Client: The target is the bacterial 9.5 kDa culture filtrate antigen cfp10A: MSVTVSIPTIMRGLTGGEKRVQAEGATLSALIENLDANHPGLAERLLKDGKLNRFVNIYVDDEDVRFAGGLAAEVPEGASVTILPAVAGGAPDLR

The starting nanobody is: EVQLVESGGGLVQAGGSLRLSCVASGIILEKHAIAWYRQPPGNERDWVATIYKENIKYADSVKGRFTVSRDNAKNTLYLQMNSLEPEDTATYYCWDIFAEIWGQGTLVTVSS

Predicted starting complex, target first:
């Protein structure tokens, strides 16, 4: 169930500078829990009141999870998960 | 409402030291994940260091030279920069990862 998660520059302070990390979870909610266990603070940044943060976009193999079940979205084995901020706040790119 | 204000930048010769400050208002720094980033001239912002609760992380390029500390009574984060190199020349920013707020930045120039 290990997947590669791409971390935007503005969150890399939580991953010790890593732009890609490995995580586990068959659903998005389980994946976020695993991410936070290894990189404390990611759940707080990705979730608000137990729901996906409105200002964060998450894609599983290029599909926006909001159209695939939100936190219940399936994360296939070997998937690529991309986290992007919803607004480009002055950075040269969204990554 | 939420503000981060950096100060302490300036011109220093290689091998020198500077201490940067980031004063926060509208949040309690101790409860947030706060990072220092830097933007060298003509380049992208790069992560420098993060403090969250008792956990402090540093980029490899600054380990052993830079030290982060927090004064909770003053709601202020510090970056002590020692053994500065010309490659450390950049605008340094305080970034609240949770509130998504940048400071205005403070320029550090390290001359050889």
């Amino acid at each position: 169930m290990s997947v590669t998660v791409s971390i935007p520059t503005i969150m890399r302070g939580l991953t010790g500078g890593e732009k890609r990390v490995q995580a586990e979870g068959a659903t998005l909610s389980a994946l976020i829990e695993n991410l936070d266990a290894n990189h404390p603070g990611l759940a707080e940044r990705l979730l608000k009141d137990g729901k996906l943060n409105r200002f964060v976009n998450i894609y599983v193999d290029d599909e926006d999870v909001r159209f695939a079940g939100g936190l219940a979205a399936e994360v296939p084995e070997g998937a690529s998960v991309t986290i992007l901020p919803a607004v480009a706040g002055g950075a040269p790119d969204l990554r | 409402e939420v503000q981060l204000v950096e100060s302490g930048g300036g011109l220093v010769q290689a091998g020198g030291s500077l201490r940067l400050s980031c004063v926060a208002s509208g949040i309690i720094l101790e409860k947030h994940a706060i990072a220092w980033y830097r933007q060298p001239p003509g380049n992208e912002r790069d992560w420098v260091a993060t403090i969250y609760k008792e956990n402090i992380k540093y980029a490899d390029s600054v380990k052993g030279r830079f030290t982060v500390s927090r004064d909770n009574a003053k709601n202020t984060l510090y970056l002590q920069m020692n053994s500065l190199e010309p490659e450390d020349t950049a605008t340094y920013y305080c970034w609240d990862i949770f509130a998504e707020i940048w400071g205005q930045g403070t320029l550090v120039t390290v001359s050889s």

How does it sit?

Consultant: Structures and effects on binding are all computational judgments, not measurements. Numbering runs sequentially along each chain. The binder's framework residues Y37 and W47, with T50 and K57 of CDR2, meet the target's stretch from T9 to G17. Binder Y52 rests on target P40 and G41. In CDR3, W95, I97, F98 and E100 span target I10, G13, L14, G41, E44 and R45.

Client: One mutant swaps binder K to R at position 53 in CDR2 and A to T at position 99 in CDR3. Neither original residue steadily touches the target. What happens?

Consultant: The predicted effect is strongly negative, with no reliable binding pose. The contacts don't explain why. The start remains the working design.

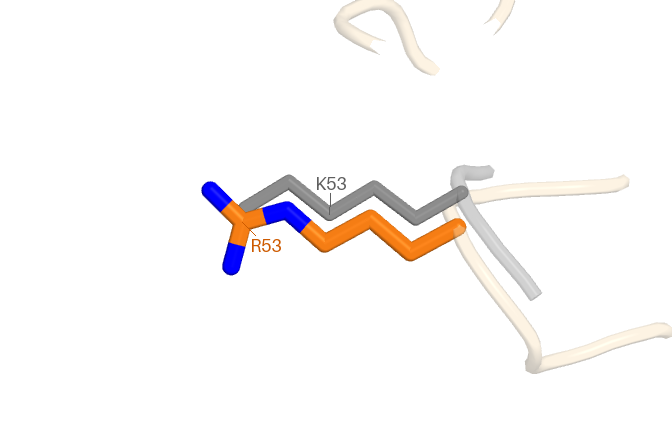
K to R at binder position 53, with no target residue near enough to draw; close-ups show old side chains gray, new ones orange and target residues blue. Each close-up shows one of several predicted models, with close polar atoms joined by dashes; only those that persist from model to model count as bonds in the text.

Client: What about Y to S at position 52 and F to Y at position 98? These rings cover target P40 and G41, and G41 and E44, respectively.

Consultant: The calculation heavily disfavors the pair and cannot place the binder confidently. Serine may leave the target's proline uncovered, or the added hydroxyl at 98 may fit poorly.

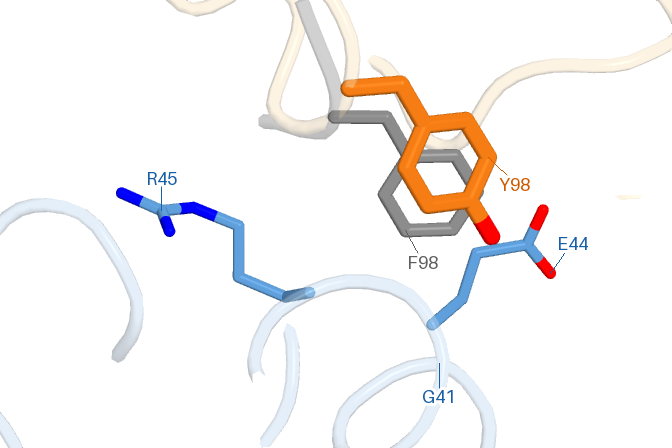
F to Y at position 98, overlaid on the earlier pose, with target G41, E44 and R45.

Client: And I to A at position 97 with F to L at position 98? Besides the F98 contacts, I97 lies against target G13, L14 and R45, and its backbone hydrogen-bonds to R45.

Consultant: Predicted affinity is far lower, and no dependable pose emerges. Both side chains shrink, plausibly removing too much nonpolar surface from the middle of the interface.

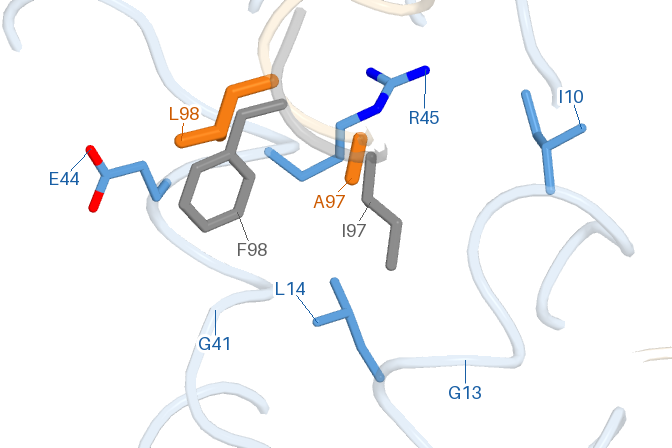
I to A at position 97 and F to L at 98, overlaid on the earlier pose, with target I10, G13, L14, G41, E44 and R45.

Client: Suppose we swap N to T at position 55 and E to T at position 100. N55 in CDR2 has no stable contact, while E100 leans on target R45 and forms a salt bridge with it.

Consultant: That is predicted to be helpful, and becomes the working design. T55 stays clear of the target, and T100 still touches R45. The salt bridge is evidently dispensable here, though the contacts don't explain the gain.

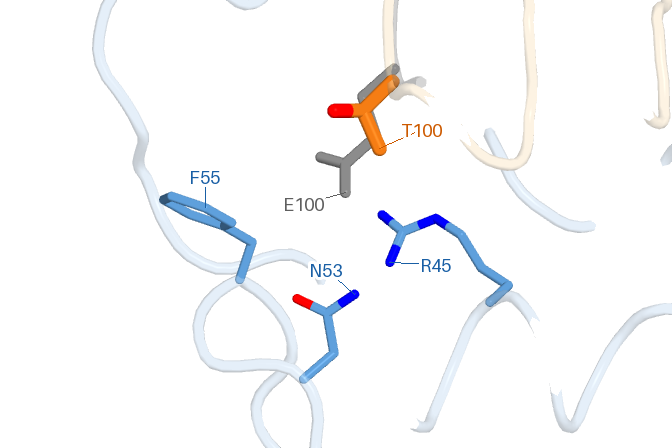
E to T at position 100, with target R45, N53 and F55.

Client: Next comes I to L at position 97, which contacts target G13, L14 and R45, plus T to I at position 100, which contacts R45.

Consultant: This is computed to be very unfavorable. I100 still meets R45, and L97 keeps the backbone hydrogen bond but stops packing against that arginine. Binder W95 also loses its hydrogen bond to the target's I10 backbone. Side-chain shape at 97 may matter, although either swap could be responsible.

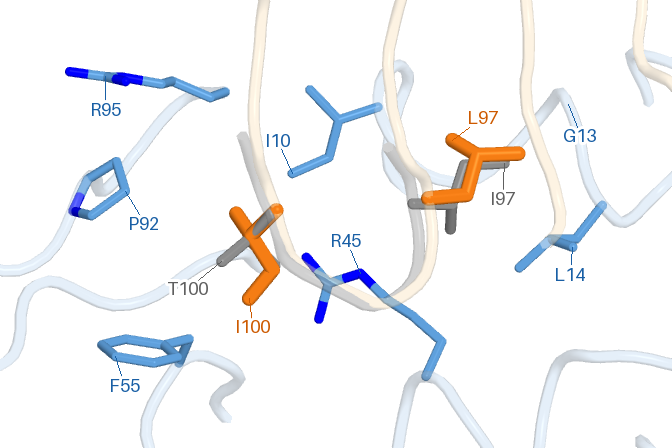
I to L at position 97 and T to I at 100, with target I10, G13, L14, R45, F55, P92 and R95.

Client: How about Y to L at position 52, K to H at position 57 and F to H at position 98? The rings flank target G41, and K57 hydrogen-bonds to the target's L14 backbone.

Consultant: Together they are predicted to be very harmful, leaving the pose uncertain. Disturbing three contact residues at once may be too much, but no single swap can be blamed.

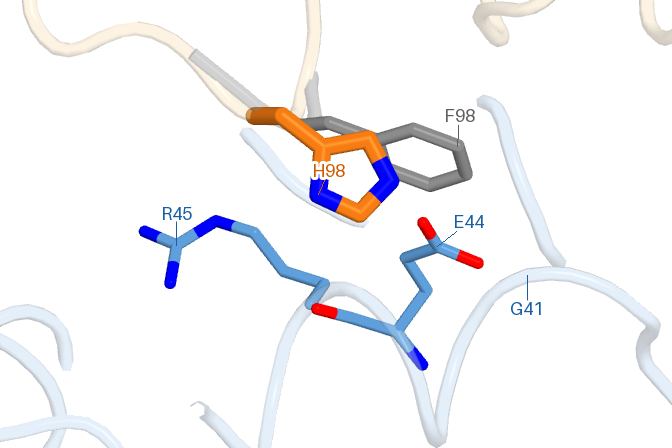
F to H at position 98, overlaid on the earlier pose, with target G41, E44 and R45.

Client: What does W to Y at position 95 do alone? The tryptophan sits against target I10 and has a hydrogen bond to its backbone.

Consultant: Predicted affinity is higher, so Y95 joins the working design. It stays against I10 without the hydrogen bond. Perhaps the smaller ring fits more comfortably while still covering the isoleucine.

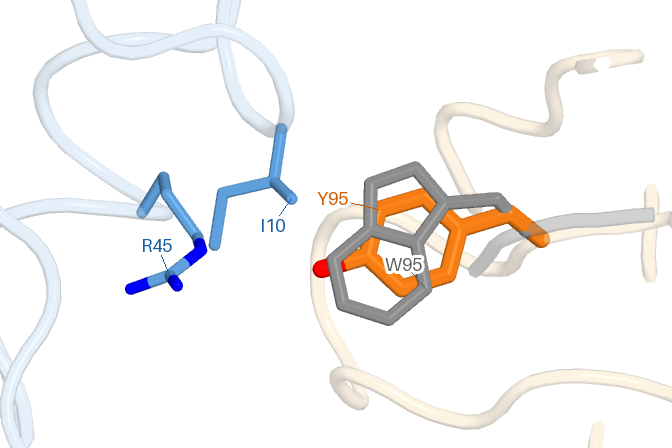
W to Y at position 95, with target I10 and R45.

Client: Now take H to D at position 32 and F to H at position 98. H32 in CDR1 has no lasting contact, and F98 touches target G41 and E44.

Consultant: The calculation favors this mutant, and both swaps carry forward. H98 hydrogen-bonds to the target's G41 backbone and lies against E44 and R45. Binder Y37 gains a hydrogen bond to the target's G13 backbone, while K57 loses its bond to L14. A polar ring may suit this charged patch, but D32 could contribute too, despite sitting near the like-charged target E44.

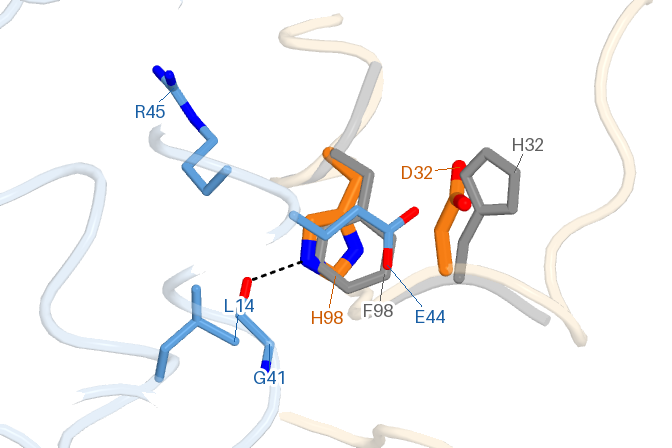
F to H at position 98 and H to D at 32, with target L14, G41, E44 and R45.

Client: Another mutant has I to T at position 28, L to I at position 29 and T to E at position 100. The two CDR1 residues have no steady contacts, and T100 touches target R45.

Consultant: The predicted effect is positive, making this the working design. T28 and I29 remain off the interface. E100 restores the salt bridge to target R45 and hydrogen-bonds to N53. Further hydrogen bonds link binder Y95 to target R45, K57 to the L14 backbone, and the H98 backbone to target K48. This polar network may explain the gain, though glutamate's share isn't isolated.

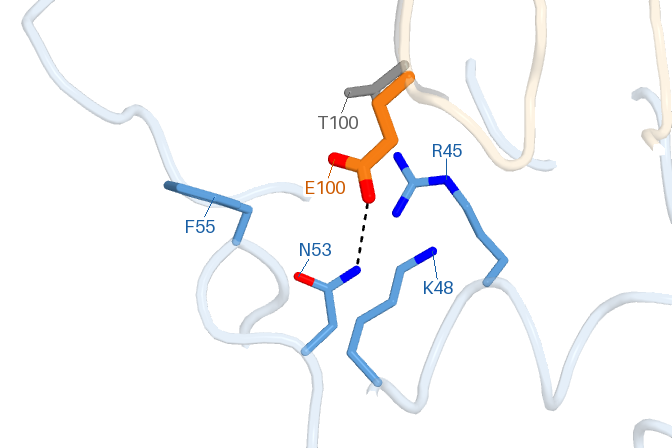
T to E at position 100, with target R45, K48, N53 and F55.

Client: What of Y to D at position 52, on target P40 and G41, with I to F at position 97, on G13, L14 and R45?

Consultant: Predicted affinity drops sharply, and the binder has no convincing placement. Aspartate probably covers proline poorly, and phenylalanine may crowd the space isoleucine fills.

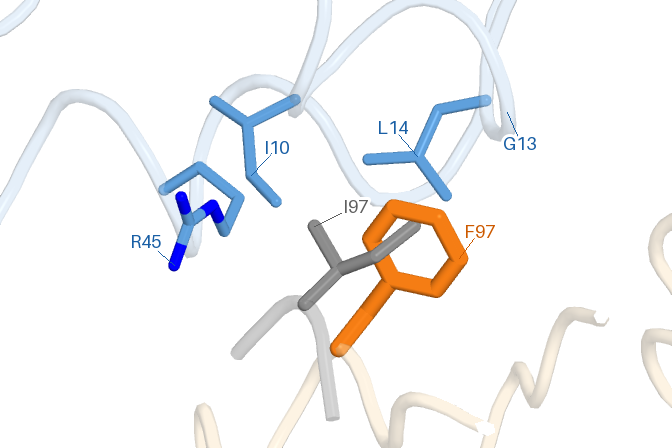
I to F at position 97, with target I10, G13, L14 and R45.

Client: Consider K to L at position 31, I to T at position 97 and H to F at position 98. K31 has no regular contact, I97 reaches target G13, L14 and R45, and H98 meets G41, E44, R45 and K48.

Consultant: The combination is strongly disfavored by the calculation. L31 stays off the target, and T97 loses G13. F98 touches L14, G41 and E44 but gives up R45 and the hydrogen bond to G41. Binder K57 picks up target G16, while Y37 stops packing against I10. A looser fit along that target helix may contribute.

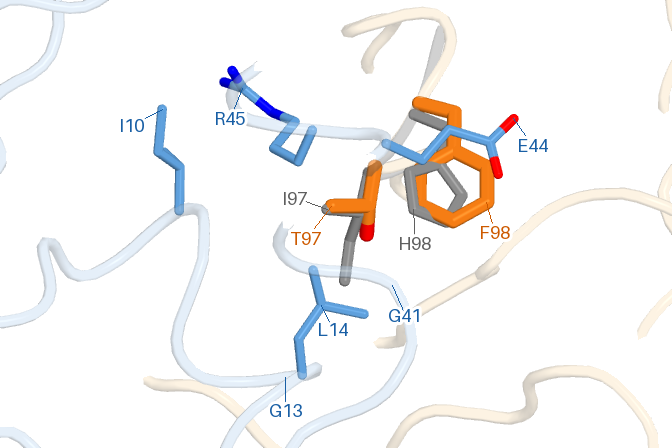
H to F at position 98 and I to T at 97, with target I10, G13, L14, G41, E44 and R45.

Client: And K to L at position 57, where lysine hydrogen-bonds to the target's L14 backbone?

Consultant: It is predicted to be harmless, with about the same affinity, and the working design keeps lysine. Leucine only grazes target G13, L14 and G16, suggesting that the hydrogen bond adds little.

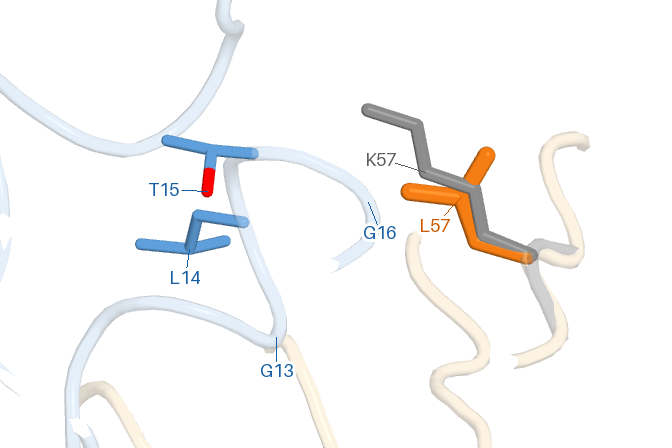
K to L at position 57, with target G13, L14, T15 and G16.

Client: What about T to D at position 50 with I to T at position 97? Both originals touch target G13, T50 also hydrogen-bonding to its backbone, and I97 extends to L14 and R45.

Consultant: The pair is computed to be highly unfavorable, with no trustworthy pose. Charge pressed against the glycine could be costly, as could a more polar residue beside L14.

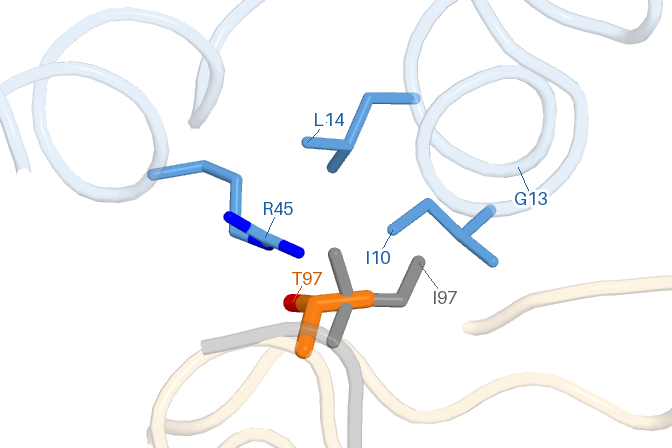
I to T at position 97, overlaid on the earlier pose, with target I10, G13, L14 and R45.

Client: Then D to A at position 32 and Y to M at position 95? D32 is near target E44, while Y95 covers I10 and hydrogen-bonds to R45.

Consultant: A large negative effect is predicted, and the pose becomes unreliable. Removing a like charge seems benign, so I suspect methionine, which lacks both ring and hydroxyl. That remains an inference.

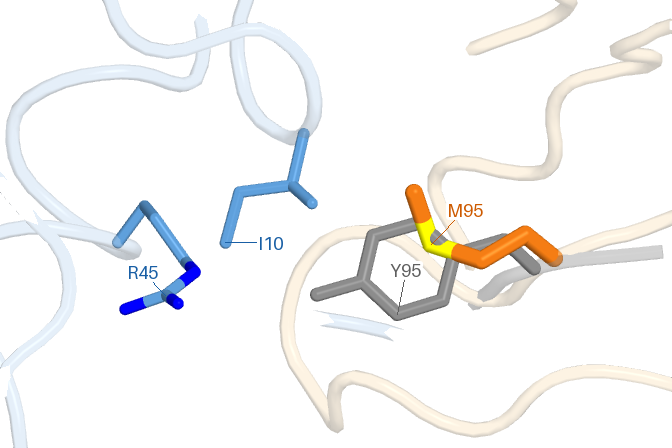
Y to M at position 95, with target I10 and R45.

Client: How does H to K at position 98 fare? Histidine hydrogen-bonds to the target's G41 backbone, rests on E44 and R45, and bonds to K48 through its own backbone.

Consultant: This one swap is predicted to be very harmful. Lysine keeps E44 and K48 but loses G41 and R45, and binder Y95 no longer bonds to target R45. A flexible, positive chain probably replaces a flat ring poorly beside arginine, even with glutamate nearby.

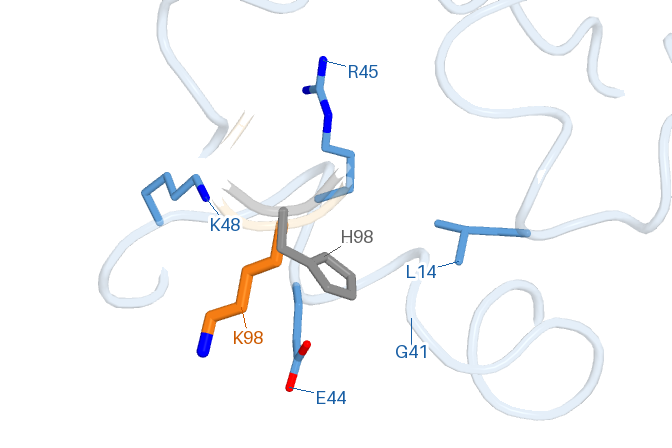
H to K at position 98, with target L14, G41, E44, R45 and K48.

Client: Take K to Y at position 57 and E to Y at position 100. K57 bonds to the target's L14 backbone, and E100 pairs with R45 and N53.

Consultant: Predicted affinity is much lower. Y57 just brushes target G13. Y100 contacts R45, N53 and F55 and keeps the N53 hydrogen bond, but the salt bridge goes, as does binder H98's bond to target K48. Since threonine also lacked that bridge, bulk at either position may be the problem.

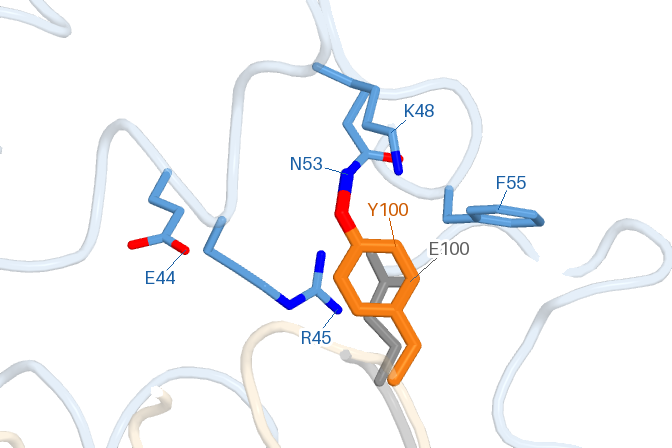
E to Y at position 100, with target E44, R45, K48, N53 and F55.

Client: And A to G at position 33 in CDR1, where alanine lightly touches target L14?

Consultant: The calculation disfavors it. Glycine loses that touch and binder Y37 stops packing against target I10, although Y52 gains a hydrogen bond to target E44 and H98 reaches L14. The methyl group may help steady the loop.

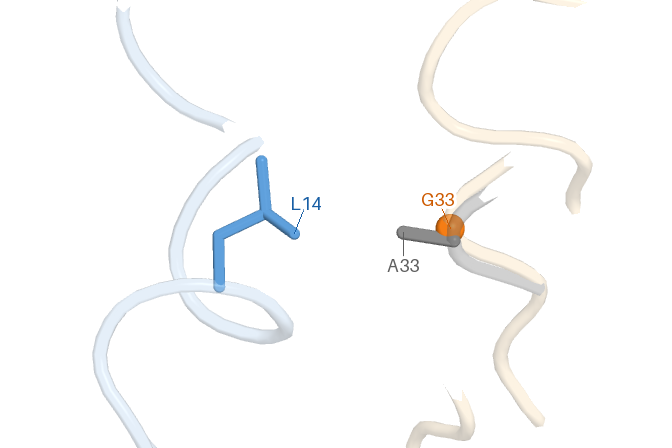
A to G at position 33, with target L14.

Client: Which design comes out best overall?

Consultant: The working design, which carries T28, I29, D32, T55, Y95 and H98, with E100 restored. It has a confidently modelled interface and far higher predicted affinity than the start: EVQLVESGGGLVQAGGSLRLSCVASGITIEKDAIAWYRQPPGNERDWVATIYKETIKYADSVKGRFTVSRDNAKNTLYLQMNSLEPEDTATYYCYDIHAEIWGQGTLVTVSS

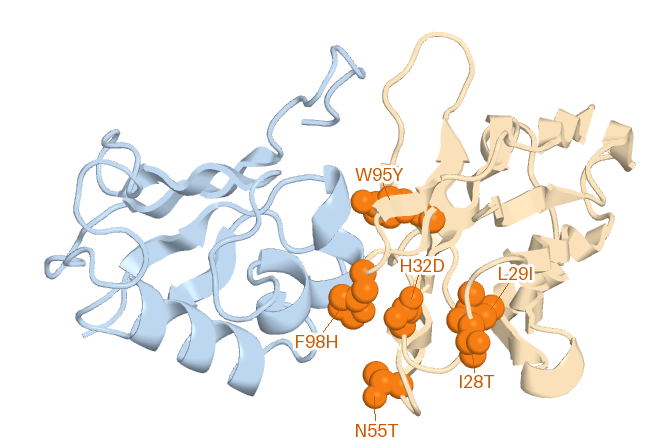
The final complex, target pale blue and binder pale orange, with side chains that differ from the start as orange spheres.

Client: So what does this target want from a binder?

Consultant: The predictions favor close cover of its T9 to G17 stretch by binder Y37, W47, T50 and I97, and a ring at 52 over target P40 and G41. Binder R45 and W102 also rest on target L94. Around the target's own R45, they favor tyrosine at 95, isoleucine at 97, histidine at 98 and glutamate at 100, where threonine is also workable. Position 57 tolerates leucine as well as lysine.

They disfavor lysine at 98 and glycine at 33. Every mutant replacing Y52 or I97 is also computed to be much worse, though each includes other swaps, so the predictions support keeping that ring and that branched nonpolar side chain in place.